The binder covered an extended, largely hydrophobic strand at the N-terminus of a bacterial protein-L-isoaspartate O-methyltransferase, along with the charged helix that follows it.

Target sequence: MLLSRLFKKIESVVVPVSSQERMIEEQIRGRGLDDPRVIEAMLAVPRHRFIPEAYRSHAYEDCAVSLDLGQTVSQPYIVGLMTRLLDVSTSDRILEIGTGSGYQTAILARIARSVFTVERLSVLGRRARETLESLGYDNIHYRIGDGYEGWPEHAPFDGIMVTAAPGELPDTLFRQLKDRGKMVIPIGEELYSVTRSGDEAVKLHHGGVRFVPMVEDGG

Starting 64-residue minibinder: MDFDDINSLTEEDIKEILRREARARGLDDIIVILALEDEEDGEIYYYSLYFSADTNRLFIHRIR

Predicted structure:
């Protein structure tokens, strides 16, 4: 790249700044997440539609936002980071464990060929589905079930995203990952990306995070 | 708008221009789309300049 280039100004225009655009500029681009796939997806998904009315005024703040039943909608930066780390292409079939509000689900569905999402809590799963259907998504498949089981009937997946924290890498989920596929997962209080190479899990550490614990149904 | 001498502006100059524009409009932050012609190749490049008065931060990215 040339050290300096000369420009002539042609035009300048002031544009209104929405809460969503401010979230992108300050929390996403401003932290070095500049992947156009992630940016375009996050601009297209109205985060406030995934937030309970009581908390909707906080929808675009730089924090996680509470849901019912002790669950949260992740901080926008964490959603963007995990999406970038999964490195989703338009041909990918993605498994998501922990549908929650459906916000992360929507972001994935803007990029992937299809998203298969699993939610343990039927109330949350039904609400997420209603929200996503009202927004016109037709590439999302919904399951109420134990996240530790994944969705073997549709495996293998090109990518797996886990939005609750198990104590260790779940072998059942790893086995549903395609060879050379990627998983993004919090284990304990640390975020990892995992690439499958045959029977080997190649893990990379990406820093500390806080997610709700991943809970197995029926004990 | 003060971008007419774009080649002589520093980052701090750009922040001050955008701060004035935001203040004049009663805004806490502002986006300006800037179309610039590269004098060497004649191509037009579009930039988005986001400025927040609250954080005093400027983010620039090319659109096209």
């Amino acid at each position: 790249m040339l050290l300096s280039r000369l420009f002539k100004k042609i035009e300048s225009v002031v544009v209104p700044v929405s809460s969503q655009e401010r979230m992108i500029e300050e929390q996403i681009r401003g932290r070095g997440l500049d992947d156009p796939r992630v940016i375009e997806a996050m601009l297209a998904v109205p985060r406030h539609r995934f937030i309970p009315e009581a908390y909707r005024s906080h929808a675009y703040e730089d924090c996680a936002v509470s849901l019912d039943l002790g669950q949260t909608v992740s901080q926008p930066y964490i959603v963007g980071l995990m999406t970038r780390l999964l490195d989703v292409s338009t041909s990918d079939r993605i498994l998501e464990i922990g549908t929650g509000s459906g916000y992360q689900t929507a972001i994935l569905a803007r990029i992937a060929r299809s998203v298969f999402t699993v939610e343990r809590l039927s109330v949350l799963g039904r609400r997420a589905r209603e929200t996503l259907e009202s927004l016109g998504y037709d590439n999302i498949h919904y399951r109420i079930g134990d996240g530790y089981e994944g969705w073997p009937e549709h495996a293998p997946f090109d990518g797996i995203m886990v939005t609750a924290a198990p104590g260790e890498l779940p072998d059942t989920l790893f086995r549903q990952l395609k060879d050379r596929g990627k998983m993004v997962i919090p284990i304990g209080e640390e975020l990892y990306s995992v690439t499958r190479s045959g029977d080997e899990a190649v893990k990379l550490h990406h820093g500390g995070v806080r997610f709700v614990p991943m809970v197995e149904d029926g004990g | 708008m003060d971008f007419d001498d774009i080649n002589s502006l520093t980052e701090e100059d750009i922040k001050e221009i955008l701060r004035r524009e935001a203040r004049a409009r009663g805004l806490d932050d502002i986006i300006v789309i800037l179309a610039l012609e590269d004098e060497e190749d004649g191509e037009i490049y579009y930039y988005s300049l986001y400025f927040s008065a609250d954080t005093n931060r400027l983010f620039i990215h090319r659109i096209r």

Every structure and every shift in binding was computed, not measured. The binder's first strand paired with the target's strand, while its second and third strands met the helix. Each trial edited the best binder so far, called the parent.

The first trial changed Glu39 to Leu and Tyr45 to Ser. Glu39, in a loop, touched target Leu6 and Phe7, while Tyr45, on the second strand, grazed Phe7. Benchmarked against the parent, the variant ranked higher for predicted binding, and both edits were kept. Leu39 retained the backbone hydrogen bond to target Leu6 and also reached Lys8, whereas Ser45 made no lasting contact. Added nonpolar packing may have helped, though neither edit was isolated.

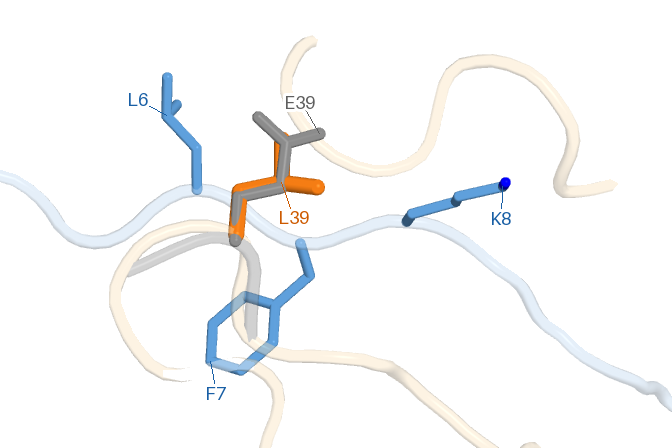
Glu39 to Leu beside target Leu6, Phe7 and Lys8, with the old side chain gray, the new one orange and target residues blue. Dashes in these pictures mark polar contacts in a single prediction; some don't hold up in repeat predictions, and the text doesn't count them.

The second trial changed Ala35 to Arg and His61 to Arg. Ala35 paired through its backbone with target Ile10 and Glu11, and His61, on the third strand, hydrogen-bonded to target Arg29. Upon these edits, the complex was predicted to form less readily. Arg35 added packing against the same partners, but Arg61 lost the hydrogen bond and set a positive charge beside Arg29. Uncompensated repulsion was a plausible cause.

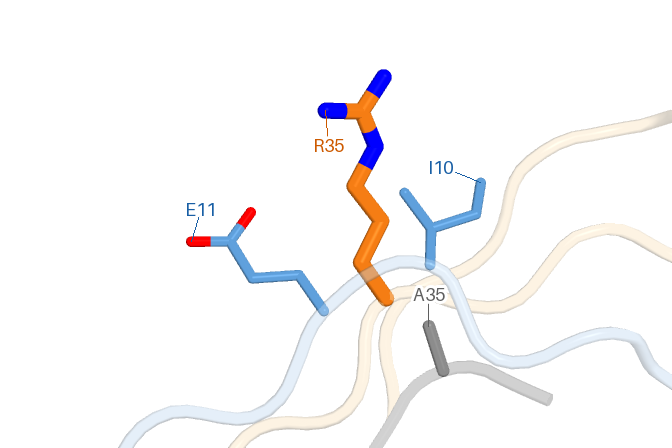
Ala35 to Arg beside target Ile10 and Glu11.

The third trial combined Ile33 to Glu, Leu36 to Tyr, Leu39 to Gln and His61 to Glu. On the target, Ile33 had touched Val15, both leucines Phe7, and His61 Arg29. In predicted binding, the variant was far inferior to the parent. It could not be placed reliably, perhaps because three hydrophobic contacts along the paired strands were disturbed together.

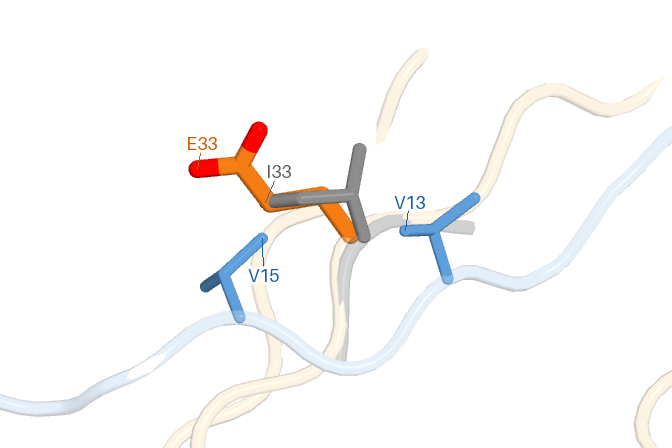
Ile33 to Glu near target Val13 and Val15, with the variant laid onto the parent's pose.

The fourth trial changed Ile31 to Arg and His61 to Arg. Ile31 had rested on target Val15 and Val17, and His61 on Arg29. Here the edits kept predicted binding about steady, and the parent stayed. Both arginines formed salt bridges with target Glu25, which may have offset the repulsion from Arg29 and the loss of position 31's contact with Val17.

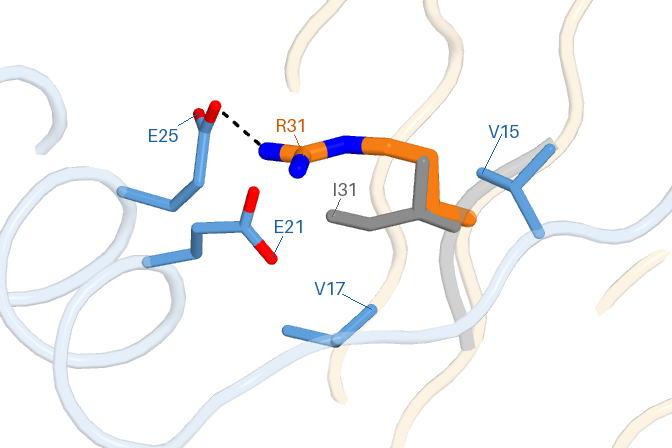
Ile31 to Arg among target Val15, Val17, Glu21 and Glu25.

The fifth trial paired Ala35 to Arg with Ser45 to Tyr. Ala35 had made only backbone bonds, and Ser45 no persistent contact. Applied to the parent, the pair was roughly neutral for computed binding and was not kept. Arg35 lay against target Ile10 and Glu11, while Tyr45 touched target Phe7 and hydrogen-bonded to Arg5. These extra contacts brought no evident benefit.

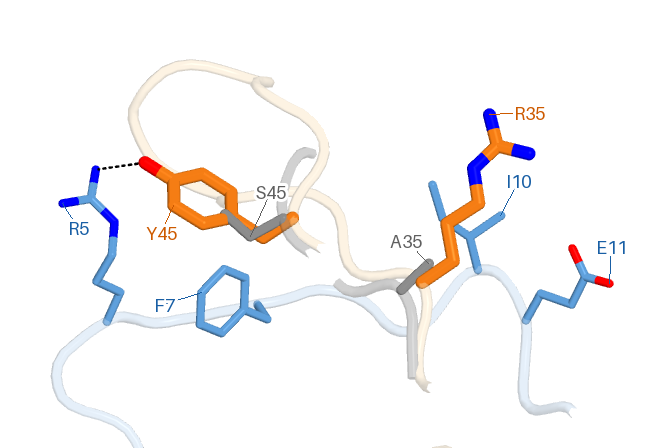
Ala35 to Arg and Ser45 to Tyr with target Arg5, Phe7, Ile10 and Glu11.

The sixth trial changed Ile31 to Val, beside target Val15 and Val17, and Tyr50 to Glu. Tyr50, on the second strand, had covered target Glu25 and Glu26 and hydrogen-bonded to the latter. With these edits, predicted binding went down sharply. No dependable arrangement emerged. A carboxylate facing two glutamates was probably repelled, although the shorter valine may also have contributed.

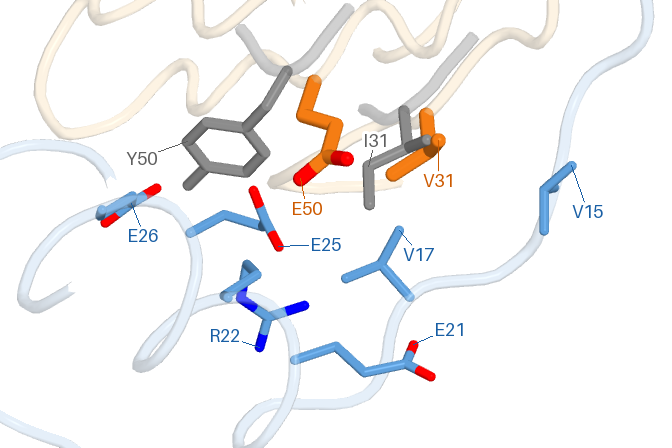
Ile31 to Val and Tyr50 to Glu near target Val15, Val17, Glu25 and Glu26.

The seventh trial changed Phe3 to His and Arg25 to Phe. Phe3, in the opening loop, had touched target Lys9, and Arg25, in the binder's helix, target Val14. The variant ranked below the parent for predicted binding. Phe25 still met Val14, but His3 traded packing on Lys9 for a backbone hydrogen bond, and binder Ile33 lost target Val15. Reduced nonpolar contact may explain the decline.

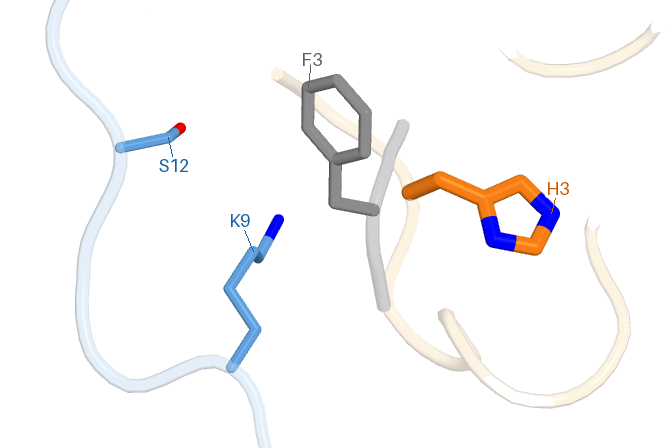
Phe3 to His beside target Lys9 and Ser12.

The eighth trial combined Ala35 to Ser, Asp38 to Gln, Leu39 to Val and Phe59 to Val. Ala35 and Leu39 had lined the target's N-terminal segment, Asp38 had formed a salt bridge with target Arg5, and Phe59 had touched target Glu25 and Gly30. The modelled complex formed far less readily, and its geometry was uncertain. Removing a charge pair while shrinking two hydrophobic side chains was a likely cause.

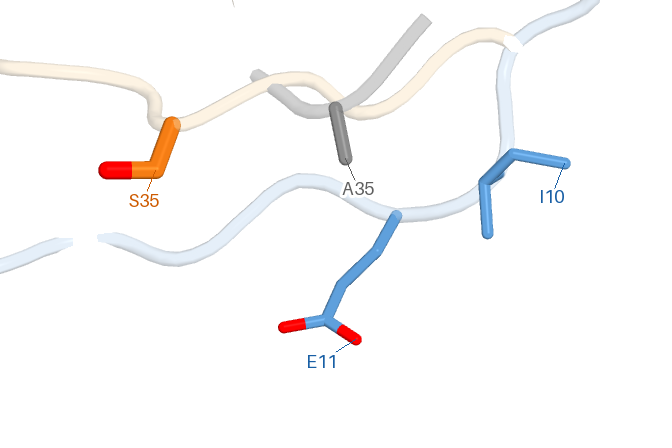
Ala35 to Ser near target Ile10 and Glu11, with the variant superimposed on the parent's pose.

The ninth trial changed Asp29 to Pro and Ile31 to Arg. Asp29, just before the first strand, had paired with target Arg22 but sat close to Glu26, and Ile31 had touched target Val15 and Val17. The edits made the binder superior to the parent in predicted binding, and both were carried forward. Pro29 lay against target Val17 and Arg22, and Arg31 kept both valine contacts. Proline may have stiffened the loop while relieving repulsion from Glu26, but it was not tested alone.

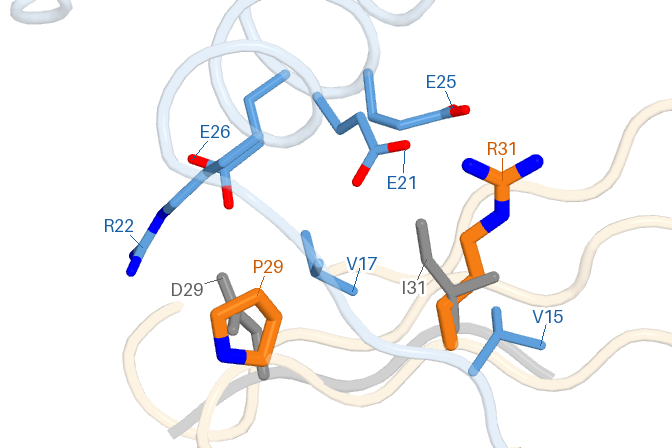
Asp29 to Pro and Ile31 to Arg among target Val15, Val17, Arg22 and Glu26.

The tenth trial changed Leu39 to Asp and Phe59 to Tyr. Leu39 had spanned target Leu6 to Lys8, and Phe59 had covered target Glu25, Glu26 and Gly30. Here the edits lowered predicted binding. Asp39 retained only Leu6 and Tyr59 only Gly30, suggesting that these more polar side chains packed less well.

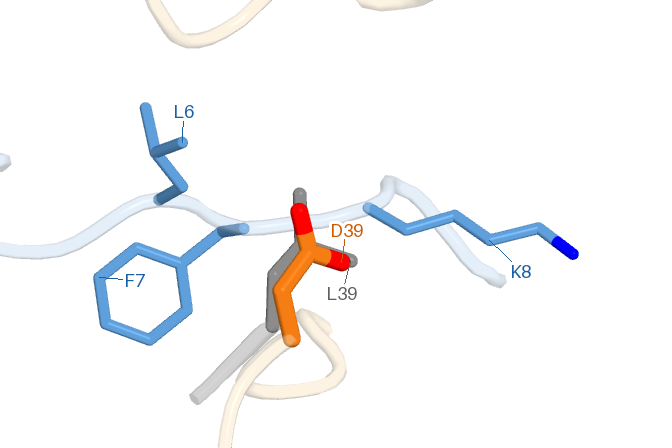
Leu39 to Asp beside target Leu6, Phe7 and Lys8.

The eleventh trial changed Ala24 to Arg, at a helix position without stable target contact, and Leu39 to Glu, beside target Leu6 to Lys8. The pair was about neutral for predicted binding, so the parent stayed. Arg24 found no partner, and Glu39 lost Lys8 but held Leu6 and Phe7. Glutamate's extra length may have preserved packing that aspartate could not, so leucine did not appear essential.

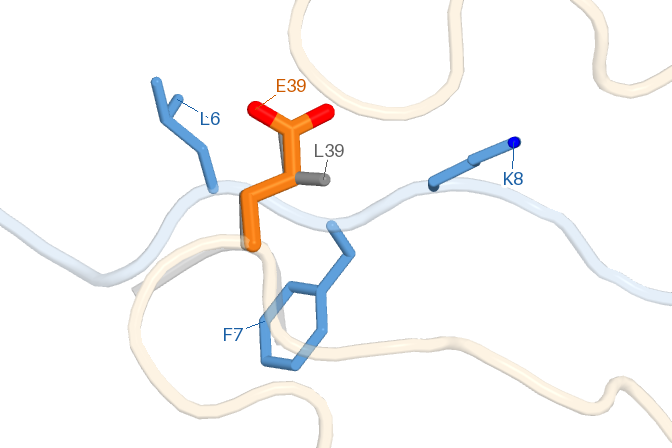
Leu39 to Glu beside target Leu6, Phe7 and Lys8.

The twelfth trial combined Asp28 to Glu, Ala35 to Arg, Ser45 to Tyr and His61 to Arg. On the target, Asp28 had brushed Arg22 and Ser45 Phe7, while Ala35 had bonded to Ile10 and Glu11, and His61 to Arg29. Predicted binding went up, and all four edits were kept. Glu28 formed a salt bridge with target Arg22 and Arg61 one with Glu25, despite like charges nearby. Arg35 leaned on target Ile10 and Tyr45 on Phe7. The other three edits had brought no gain in earlier pairings, so Glu28's longer reach may have mattered, though only the combination was tested.

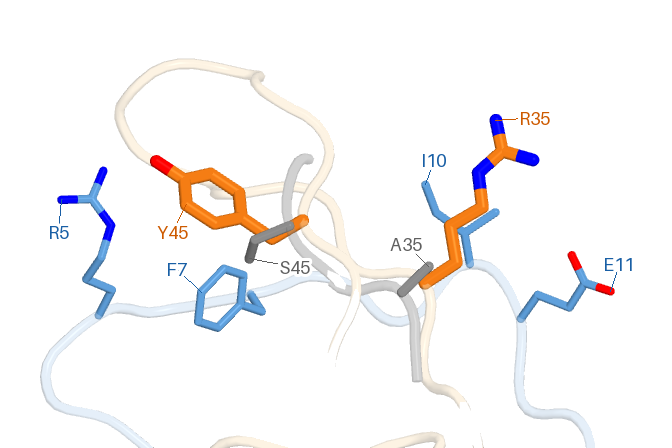
Ala35 to Arg and Ser45 to Tyr with target Arg5, Phe7, Ile10 and Glu11.

The thirteenth trial changed Leu36 to Lys and Phe59 to His. Leu36 had contacted target Phe7 and Lys9, and Phe59 target Glu26 and Gly30. The variant ranked far below the parent for predicted binding, with no trustworthy placement. Both hydrophobic contacts were probably weakened, and Lys36 may have repelled target Lys9.

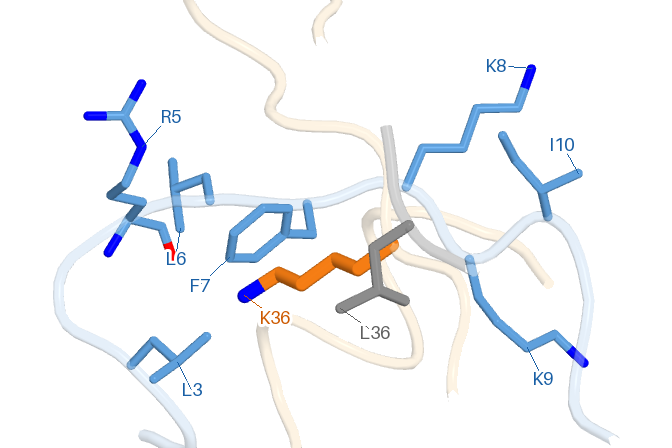
Leu36 to Lys near target Phe7 and Lys9, with the variant overlaid on the parent's pose.

The fourteenth trial combined Leu9 to Ala, Arg31 to Lys, Glu37 to Gln and Arg61 to Tyr. Leu9 had grazed target Met1 and Leu2, Glu37 had touched target Ile10, and both arginines had paired with target Glu25. The complex was predicted to form less readily. Lys31 lay on target Val15 and Val17, and Tyr61 hydrogen-bonded to Glu25. Losing both salt bridges was a plausible cost.

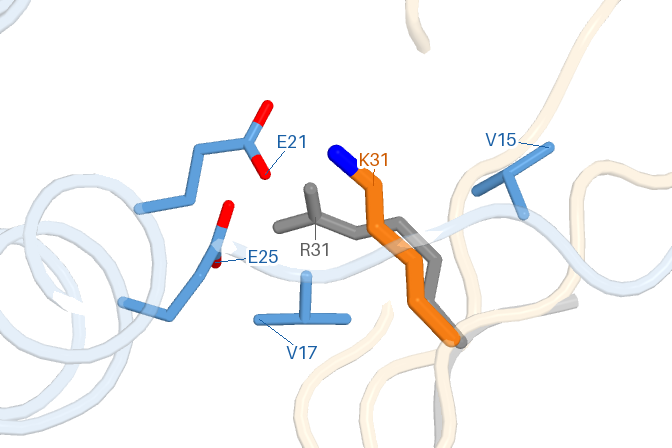
Arg31 to Lys among target Val15, Val17, Glu21 and Glu25.

The fifteenth trial combined Leu9 to Val, Val32 to Trp, Asp38 to Ser and Leu39 to Trp. On the target, Leu9 had skimmed the N-terminus, Val32 had touched Ser12 and Val14, Asp38 had paired with Arg5, and Leu39 had spanned Leu6 to Lys8. In predicted binding, the variant was far inferior to the parent. Both tryptophans kept their predecessors' partners, but Val9 lost contact and Ser38 lacked the salt bridge. That loss and the added bulk may have contributed, though the contacts did not fully explain so large a drop.

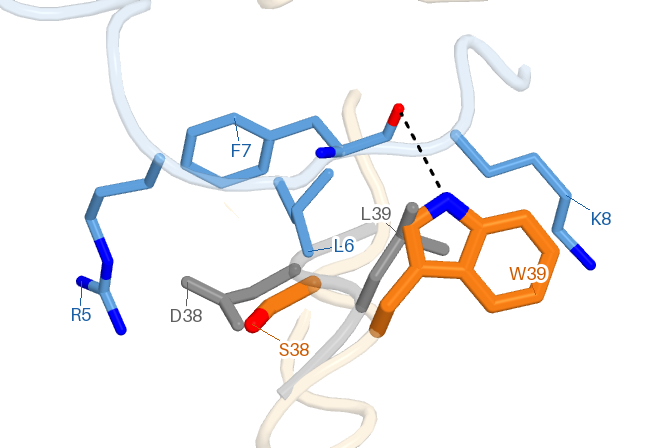
Leu39 to Trp and Asp38 to Ser beside target Arg5, Leu6, Phe7 and Lys8.

The best design came from the twelfth trial and ranked far above the start in predicted binding. It carried Glu28, Pro29, Arg31, Arg35, Leu39 and Arg61, with Tyr45 restored.

Final sequence: MDFDDINSLTEEDIKEILRREARARGLEPIRVILRLEDLEDGEIYYYSLYFSADTNRLFIRRIR

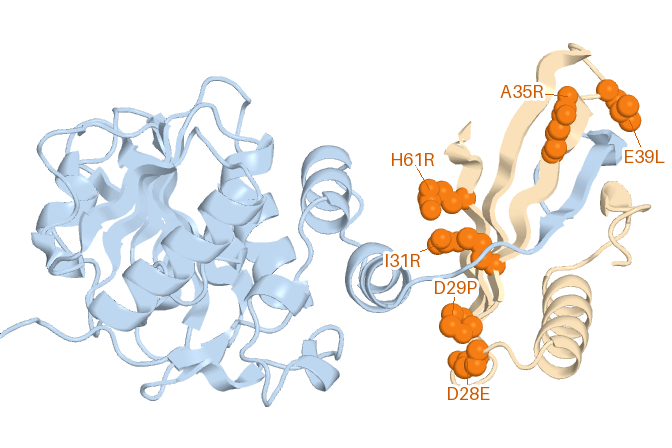
The whole final complex, with the target pale blue, the binder pale orange and side chains that differ from the start as orange spheres.

Overall, the predictions favored a binder whose residues 31 to 39 paired through the backbone with the target's N-terminal segment, with hydrophobic side chains at 33 and 36, leucine or glutamate at 39, and an acid at 38 facing target Arg5. Against the target's helix, they favored Pro29 and the aromatic rings of Tyr50 and Phe59, with glutamate at 28 reaching target Arg22 and arginines at 31 and 61 reaching target Glu25. Variants fared worse when they put charges into hydrophobic strand positions, brought an acid to position 50, replaced Phe59, or set arginine beside target Arg29 without an acidic partner. Because edits always came in groups, each of these preferences remained an inference.